# Substitutions in a minibinder for molybdopterin synthase

The target is the molybdopterin synthase catalytic subunit from an unclassified Hydrogenobaculum.

Target sequence: MIPKVSIGVEFIAREEDILRAVPKEVGASLTFLGIARASKEDGDIVELFYEAHEPMALKIFHDIRLKAIKDFSLIDAYIYHKIGSVKVGEVSFFVLVLGSHRDEVYKGSRFIVDEVKKEAPIWKKEVFKDGSSKWVMGA

Starting binder sequence: QTLLEKLEGASREVWRMVKEAYQLYKMGKSFEEIEKTAYEKMGDKDDADEAISLFYELVEEAKQ

Here is the predicted structure of the unmutated complex.
């Protein structure tokens, strides 16, 4: 069984593997990818380093997923986040939402992403080209 | 009662303050500054005390 929620150094499953086995009732899917980025203001950032309180993160992912499925009548949802080093341009955060129709899928995806960023105990450190780093606000 | 059980049982408001406290700690804020933030942001002194207590336990857990 593919885990519905996970946090770790690698994503535990790929989107294509999940989509290969979706129920026939699924008529829409939406994937959100959080990508490690640097703006011009952040030009020296080469990677982000994530730490988490993993037991609480998993509980929070689980609770958010179940609430989203209930409140938006989703068929299923998957929530994965990386910990450790994530290079600029690489994916750190993955949400896949499955539903009968597009409206609930859009709403469910937005709810899950917003709630994870608000509630999950995931802390981010910016790592710069010169080897320095700093812990920053926000996941 | 384990730290995980205490964290799971905390209100959403207390939990959010614990996370913010730990964030400030990682950014280098002193315990005094963090406690002041908790009391300023939380209207209920018992909730602030709970958040500060859980924050200290979280810091100690992270050292292990």
């Amino acid at each position: 069984m593919i885990p519905k929620v996970s946090i770790g150094v690698e994503f535990i499953a790929r989107e294509e593997d999940i989509l290969r086995a979706v129920p026939k009732e699924v008529g829409a899917s939406l994937t959100f990818l959080g990508i490690a980025r640097a703006s011009k203001e952040d030009g020296d950032i080469v990677e982000l380093f994530y730490e988490a309180h993993e037991p609480m993160a998993l509980k929070i992912f689980h609770d958010i997923r179940l609430k989203a499925i209930k409140d938006f009548s989703l068929i299923d949802a998957y929530i994965y986040h990386k910990i450790g080093s994530v290079k600029v341009g690489e994916v750190s955060f993955f949400v896949l939402v499955l539903g009968s129709h597009r409206d609930e899928v859009y709403k469910g995806s937005r709810f899950i992403v917003d709630e994870v960023k608000k509630e999950a105990p995931i802390w981010k450190k910016e790592v710069f080209k010169d080897g320095s780093s700093k812990w920053v606000m926000g996941a | 009662q384990t730290l995980l059980e205490k964290l799971e049982g905390a209100s959403r408001e207390v939990w959010r303050m614990v996370k913010e406290a730990y964030q400030l700690y990682k950014m280098g804020k002193s315990f005094e500054e963090i406690e002041k933030t908790a009391y300023e942001k939380m209207g209920d002194k018992d909730d602030a005390d709970e958040a500060i207590s859980l924050f200290y336990e979280l810091v100690e857990e992270a050292k292990q």

All structures and binding effects described here are computed rather than measured.

## Helix 2 and the target's strand and loop

What happens when Q23W puts a large ring on the binder's helix 2?

Result: The substitution is expected to hurt. Like glutamine, tryptophan touches target W123 and M137 and hydrogen-bonds to the backbone of target V136. It also rests against V136, so the contacts do not explain the setback. The starting design remains the template, the best design so far on which each candidate is built.

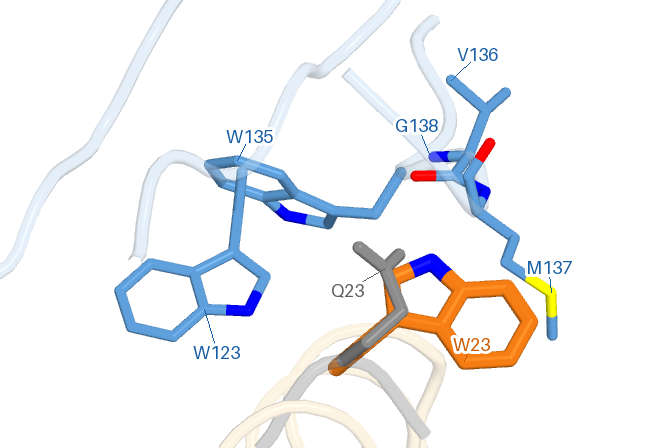
Q23W is shown with the old side chain gray, the new one orange, and target residues, including W123, V136 and M137, blue. Only one of the repeated predictions is pictured each time, with dashes for its possible hydrogen bonds; the text follows the consensus of the predictions, so the two can differ.

How does a candidate combining R16K and Y22L fare?

Result: This pair is expected to hurt badly. In the template, binder R16 forms a salt bridge with target E119, and binder Y22 lies against target W123. The candidate cannot be placed reliably on the target, so its contacts are unknown, and neither substitution can be blamed alone.

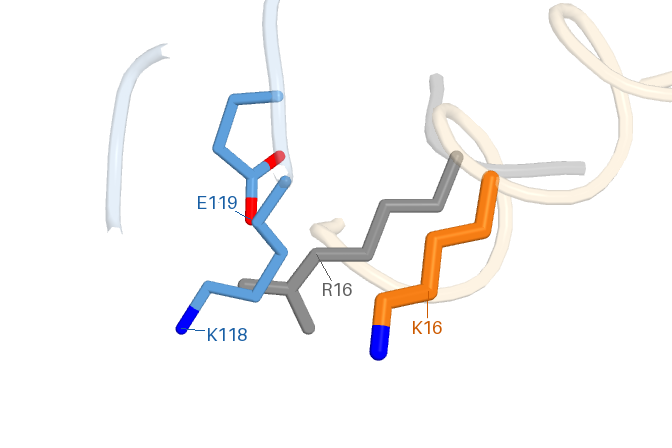
R16K is shown beside target K118 and E119.

What does Q23M do?

Result: Little change is expected, and the template stays. Methionine keeps the contacts with target W123 and M137 but gives up the hydrogen bond to the target's V136 backbone, which suggests that this bond is dispensable.

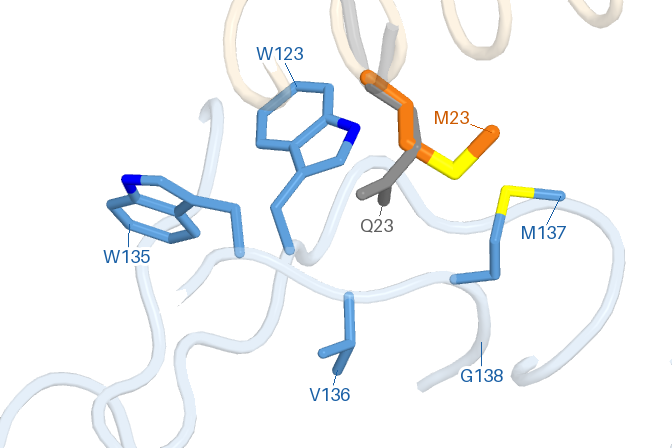
Q23M is shown with target W123, V136 and M137.

## Helices 2 and 4 around target E51, H53 and W123

On helix 4, what is the effect of A62M?

Result: It is expected to help, and M62 joins the template. Alanine has no lasting contact with the target, whereas methionine reaches target E51, A52 and H53. Binder L58 also gains contact with target W123, and binder E61 settles against target H53. The long, flexible side chain probably fills space that alanine leaves empty.

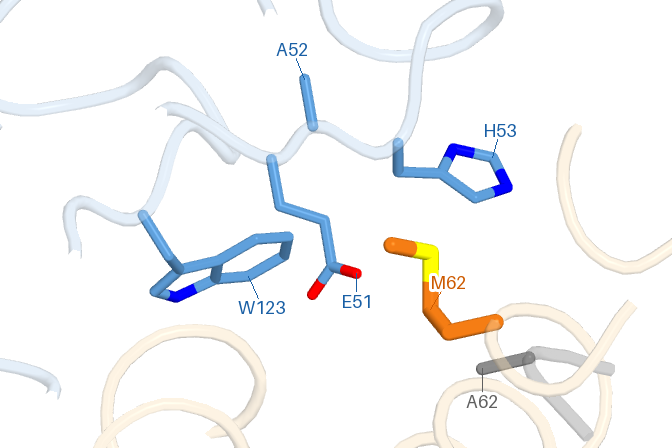
A62M is shown with target E51, A52 and H53.

What follows from making Q23R and E61D together?

Result: The combination is expected to hurt. Arginine touches target W123, V136 and M137 without glutamine's hydrogen bond. The shorter aspartate still hydrogen-bonds to target H53 but no longer lies against it. Either substitution could be responsible.

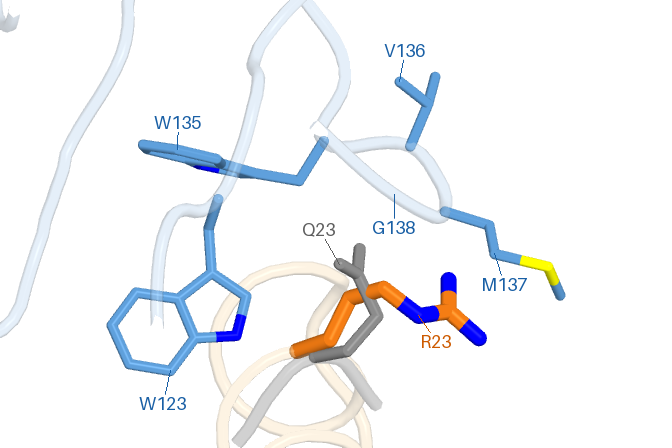
Q23R is shown near target W123, V136 and M137.

How does trading a charge for a ring, with K26F on helix 2, turn out?

Result: It is expected to hurt a great deal. Lysine forms a salt bridge with target E51 and touches target W135. Phenylalanine touches both, plus target W123, but cannot pair with a charge, and binder E61 loses its close fit against target H53. The lost bridge, the rigid ring or both may be at fault.

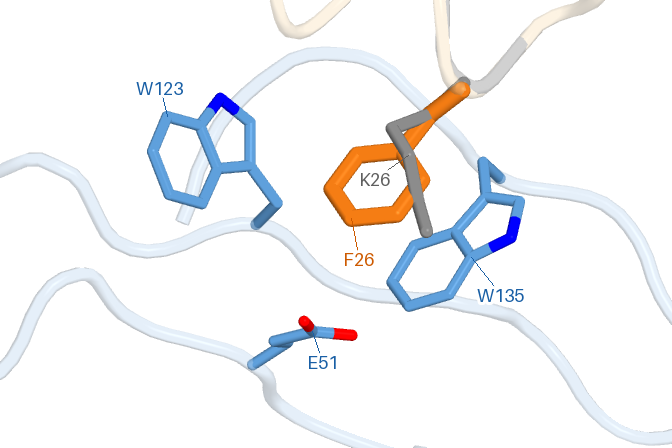
K26F is shown among target E51, W123 and W135.

What about L58Y on helix 4?

Result: Tyrosine here is expected to hurt severely. It meets target H53 and W123 as leucine does, but polar links vanish elsewhere: binder R12's salt bridge to target E115, binder K19's backbone hydrogen bond to target W123, and binder E61's hydrogen bond to target H53. The larger side chain may shift how the binder sits.

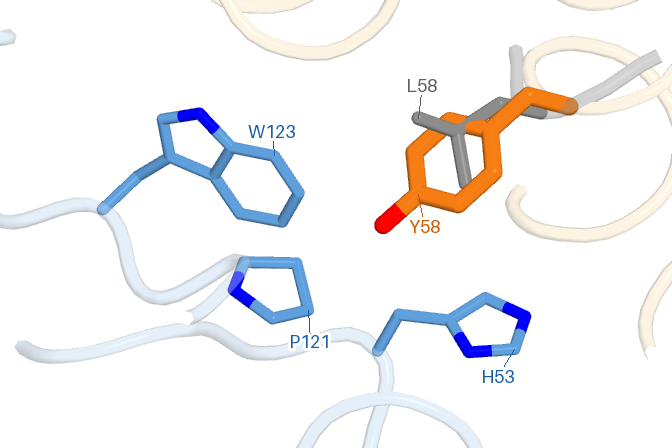
L58Y is shown with target H53, P121 and W123.

## The patch around target M56

How does a candidate with L4I on helix 1 and L58R on helix 4 compare?

Result: Together they are expected to hurt greatly. In the template, binder L4 rests on target P55 and M56, and binder L58 on target H53 and W123. No trustworthy bound arrangement emerges for the candidate. A charge at a nonpolar contact is a plausible cause, but isoleucine's different branching could also matter.

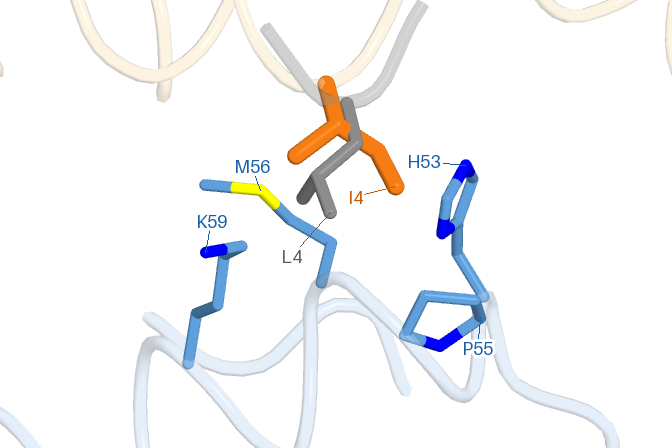
L4I is shown near target P55 and M56.

What does a smaller aromatic residue do on helix 2, with W15Y?

Result: This substitution is expected to help, and the template takes on Y15. Tyrosine preserves tryptophan's contact with target M56 and its hydrogen bond to the target's E119 backbone, while losing touch with target I60 and P121. The smaller ring may fit more comfortably, though the contacts alone do not explain the gain.

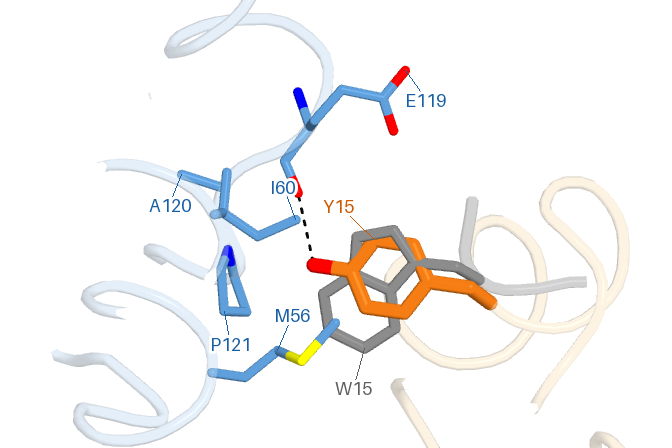
W15Y is shown with target M56, I60, E119 and P121.

## The target's strands and neighboring loops

What comes of pairing L58M with M62F?

Result: The pair is expected to hurt. Both positions keep their partners, and phenylalanine adds target W123. However, binder E8 loses a salt bridge with target K59, and binder E61 no longer rests against target H53. A local gain may come at a cost elsewhere, though the two substitutions cannot be separated.

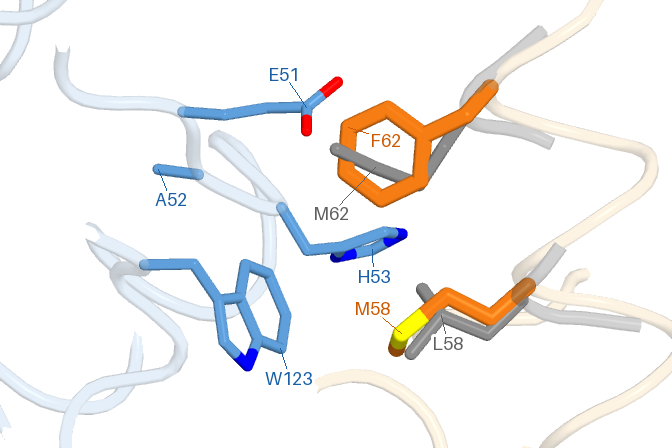
M62F and L58M are shown with target E51, A52, H53 and W123.

Does shortening a helix 2 side chain with Q23S matter?

Result: It is expected to be roughly neutral and is not kept. Serine still touches target M137 and hydrogen-bonds to target W123 in place of V136, while binder K19 loses its backbone hydrogen bond to W123. These gains and losses may cancel.

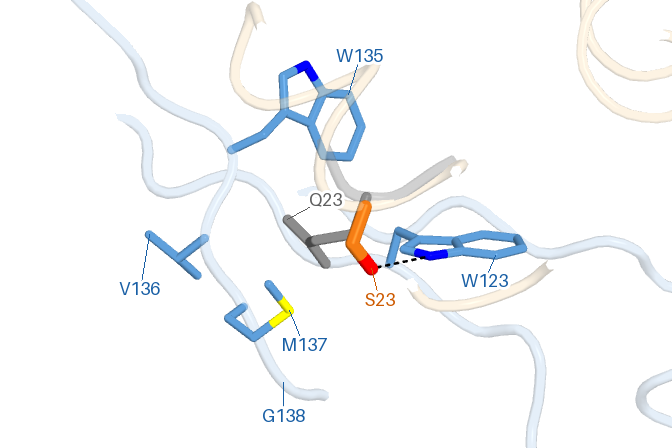
Q23S is shown beside target W123, V136 and M137.

How does M62H fare?

Result: Histidine is expected to hurt sharply. It hydrogen-bonds to the target's A52 backbone and touches target H53, but lacks methionine's close fit against target E51 and A52. Binder E61 also sits less snugly on H53. The new bond apparently cannot make up for the lost packing.

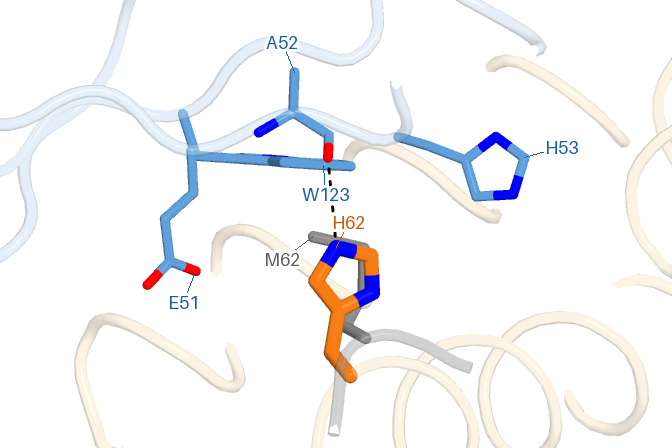
M62H is shown with target E51, A52 and H53.

What happens when neighbors change together, as Y22I and Q23Y?

Result: These substitutions are expected to hurt considerably. Isoleucine keeps contact with target W123, while the new tyrosine lies against target W135, V136 and M137, without glutamine's W123 contact or hydrogen bond. Binder E8 gains contact with target M56 but loses its bridge to target K59. Binder K26 gains target W123, while binder L58 loses it and binder M27 loses target W135. Such scattered changes suggest a shifted binder.

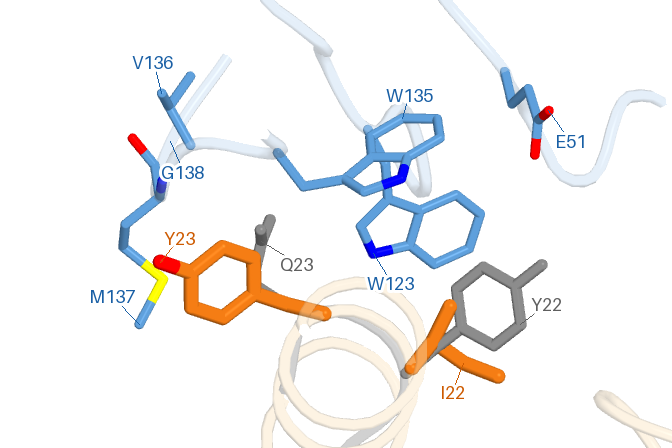
Q23Y and Y22I are shown with target W123, W135, V136 and M137.

## Target E119, M137 and E51

What is the effect of R16H with Q23G?

Result: This combination is expected to help, and both enter the template. Arginine bridges to target E119 but sits near the like charge of target K118. Histidine touches both and hydrogen-bonds to E119, perhaps easing repulsion. Glycine only grazes target W123 and M137, while binder E20 now reaches M137, possibly because there is more room. Neither substitution can be credited alone.

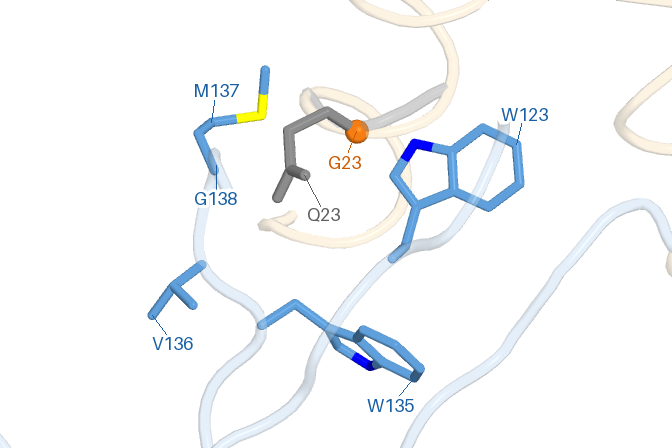
Q23G is shown with target W123, V136 and M137.

What does an acidic side chain do on helix 4, with M62E?

Result: Glutamate is expected to hurt. Methionine's packing against target E51, A52 and H53 disappears, as does that of binder E61 against H53. The new negative charge lies near target E51, probably adding repulsion.

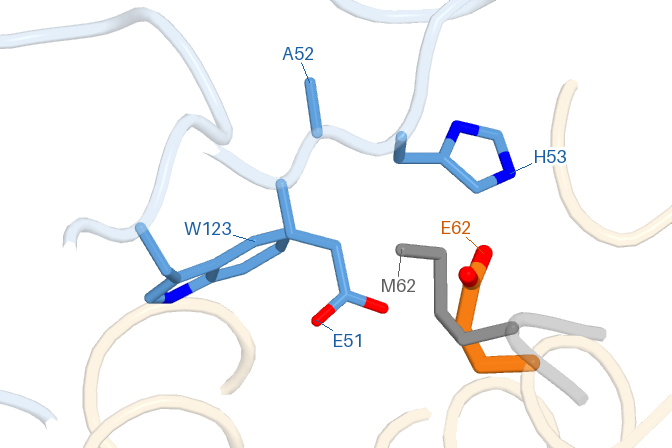
M62E is shown near target E51, A52 and H53.

How does a candidate carrying R12K and K26L compare?

Result: No real difference is expected, so the template stands. Binder K12 makes no lasting contact, giving up both arginine's bridge to target E119 and its proximity to the positive target K118. Binder H16 also stops resting on K118. Leucine loses the bridge to target E51, keeps target W135 and adds target W123. Unless R12K compensates, this suggests that the lost bridge alone does not explain the K26F result.

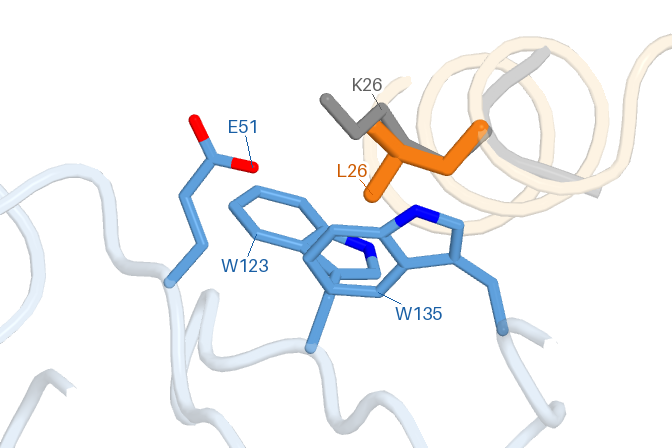
K26L is shown among target E51, W123 and W135.

## The whole interface

The best design carries W15Y, R16H, Q23G and A62M, which together are expected to help greatly relative to the start.

Final binder sequence: QTLLEKLEGASREVYHMVKEAYGLYKMGKSFEEIEKTAYEKMGDKDDADEAISLFYELVEEMKQ

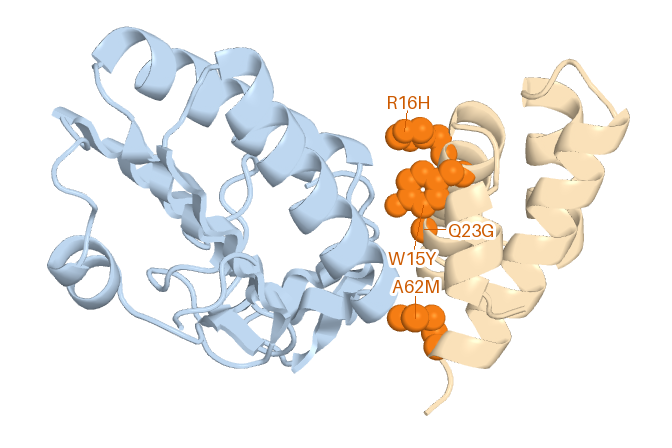
The final complex is shown with the target pale blue, the binder pale orange, and side chains that differ from the start as orange spheres.

The predictions favor an interface centered on binder helix 2. Tyrosine is preferred to tryptophan at position 15, against target M56 and the E119 backbone. Histidine at 16, beside target K118 and E119, is favored in combination with glycine at 23. Position 23 also tolerates glutamine, methionine and serine, whereas every candidate with tryptophan, tyrosine or arginine there fares worse.

On helix 4, the predictions favor flexible, nonpolar methionine at 62, against target E51, A52 and H53, over alanine, histidine or glutamate. They also favor keeping binder L58 and Y22 against target W123, although Y22 is only ever changed alongside another residue. The best design retains binder L4 and L7 on target M56, binder E8 paired with target K59, binder K19 bonded to the target backbone, and binder E61 bonded to target H53, none of them tested alone.

The predictions weigh against aromatic rings at binder positions 23, 26 and 58, a negative charge beside target E51, and substitutions that keep local contacts while loosening the fit around target H53.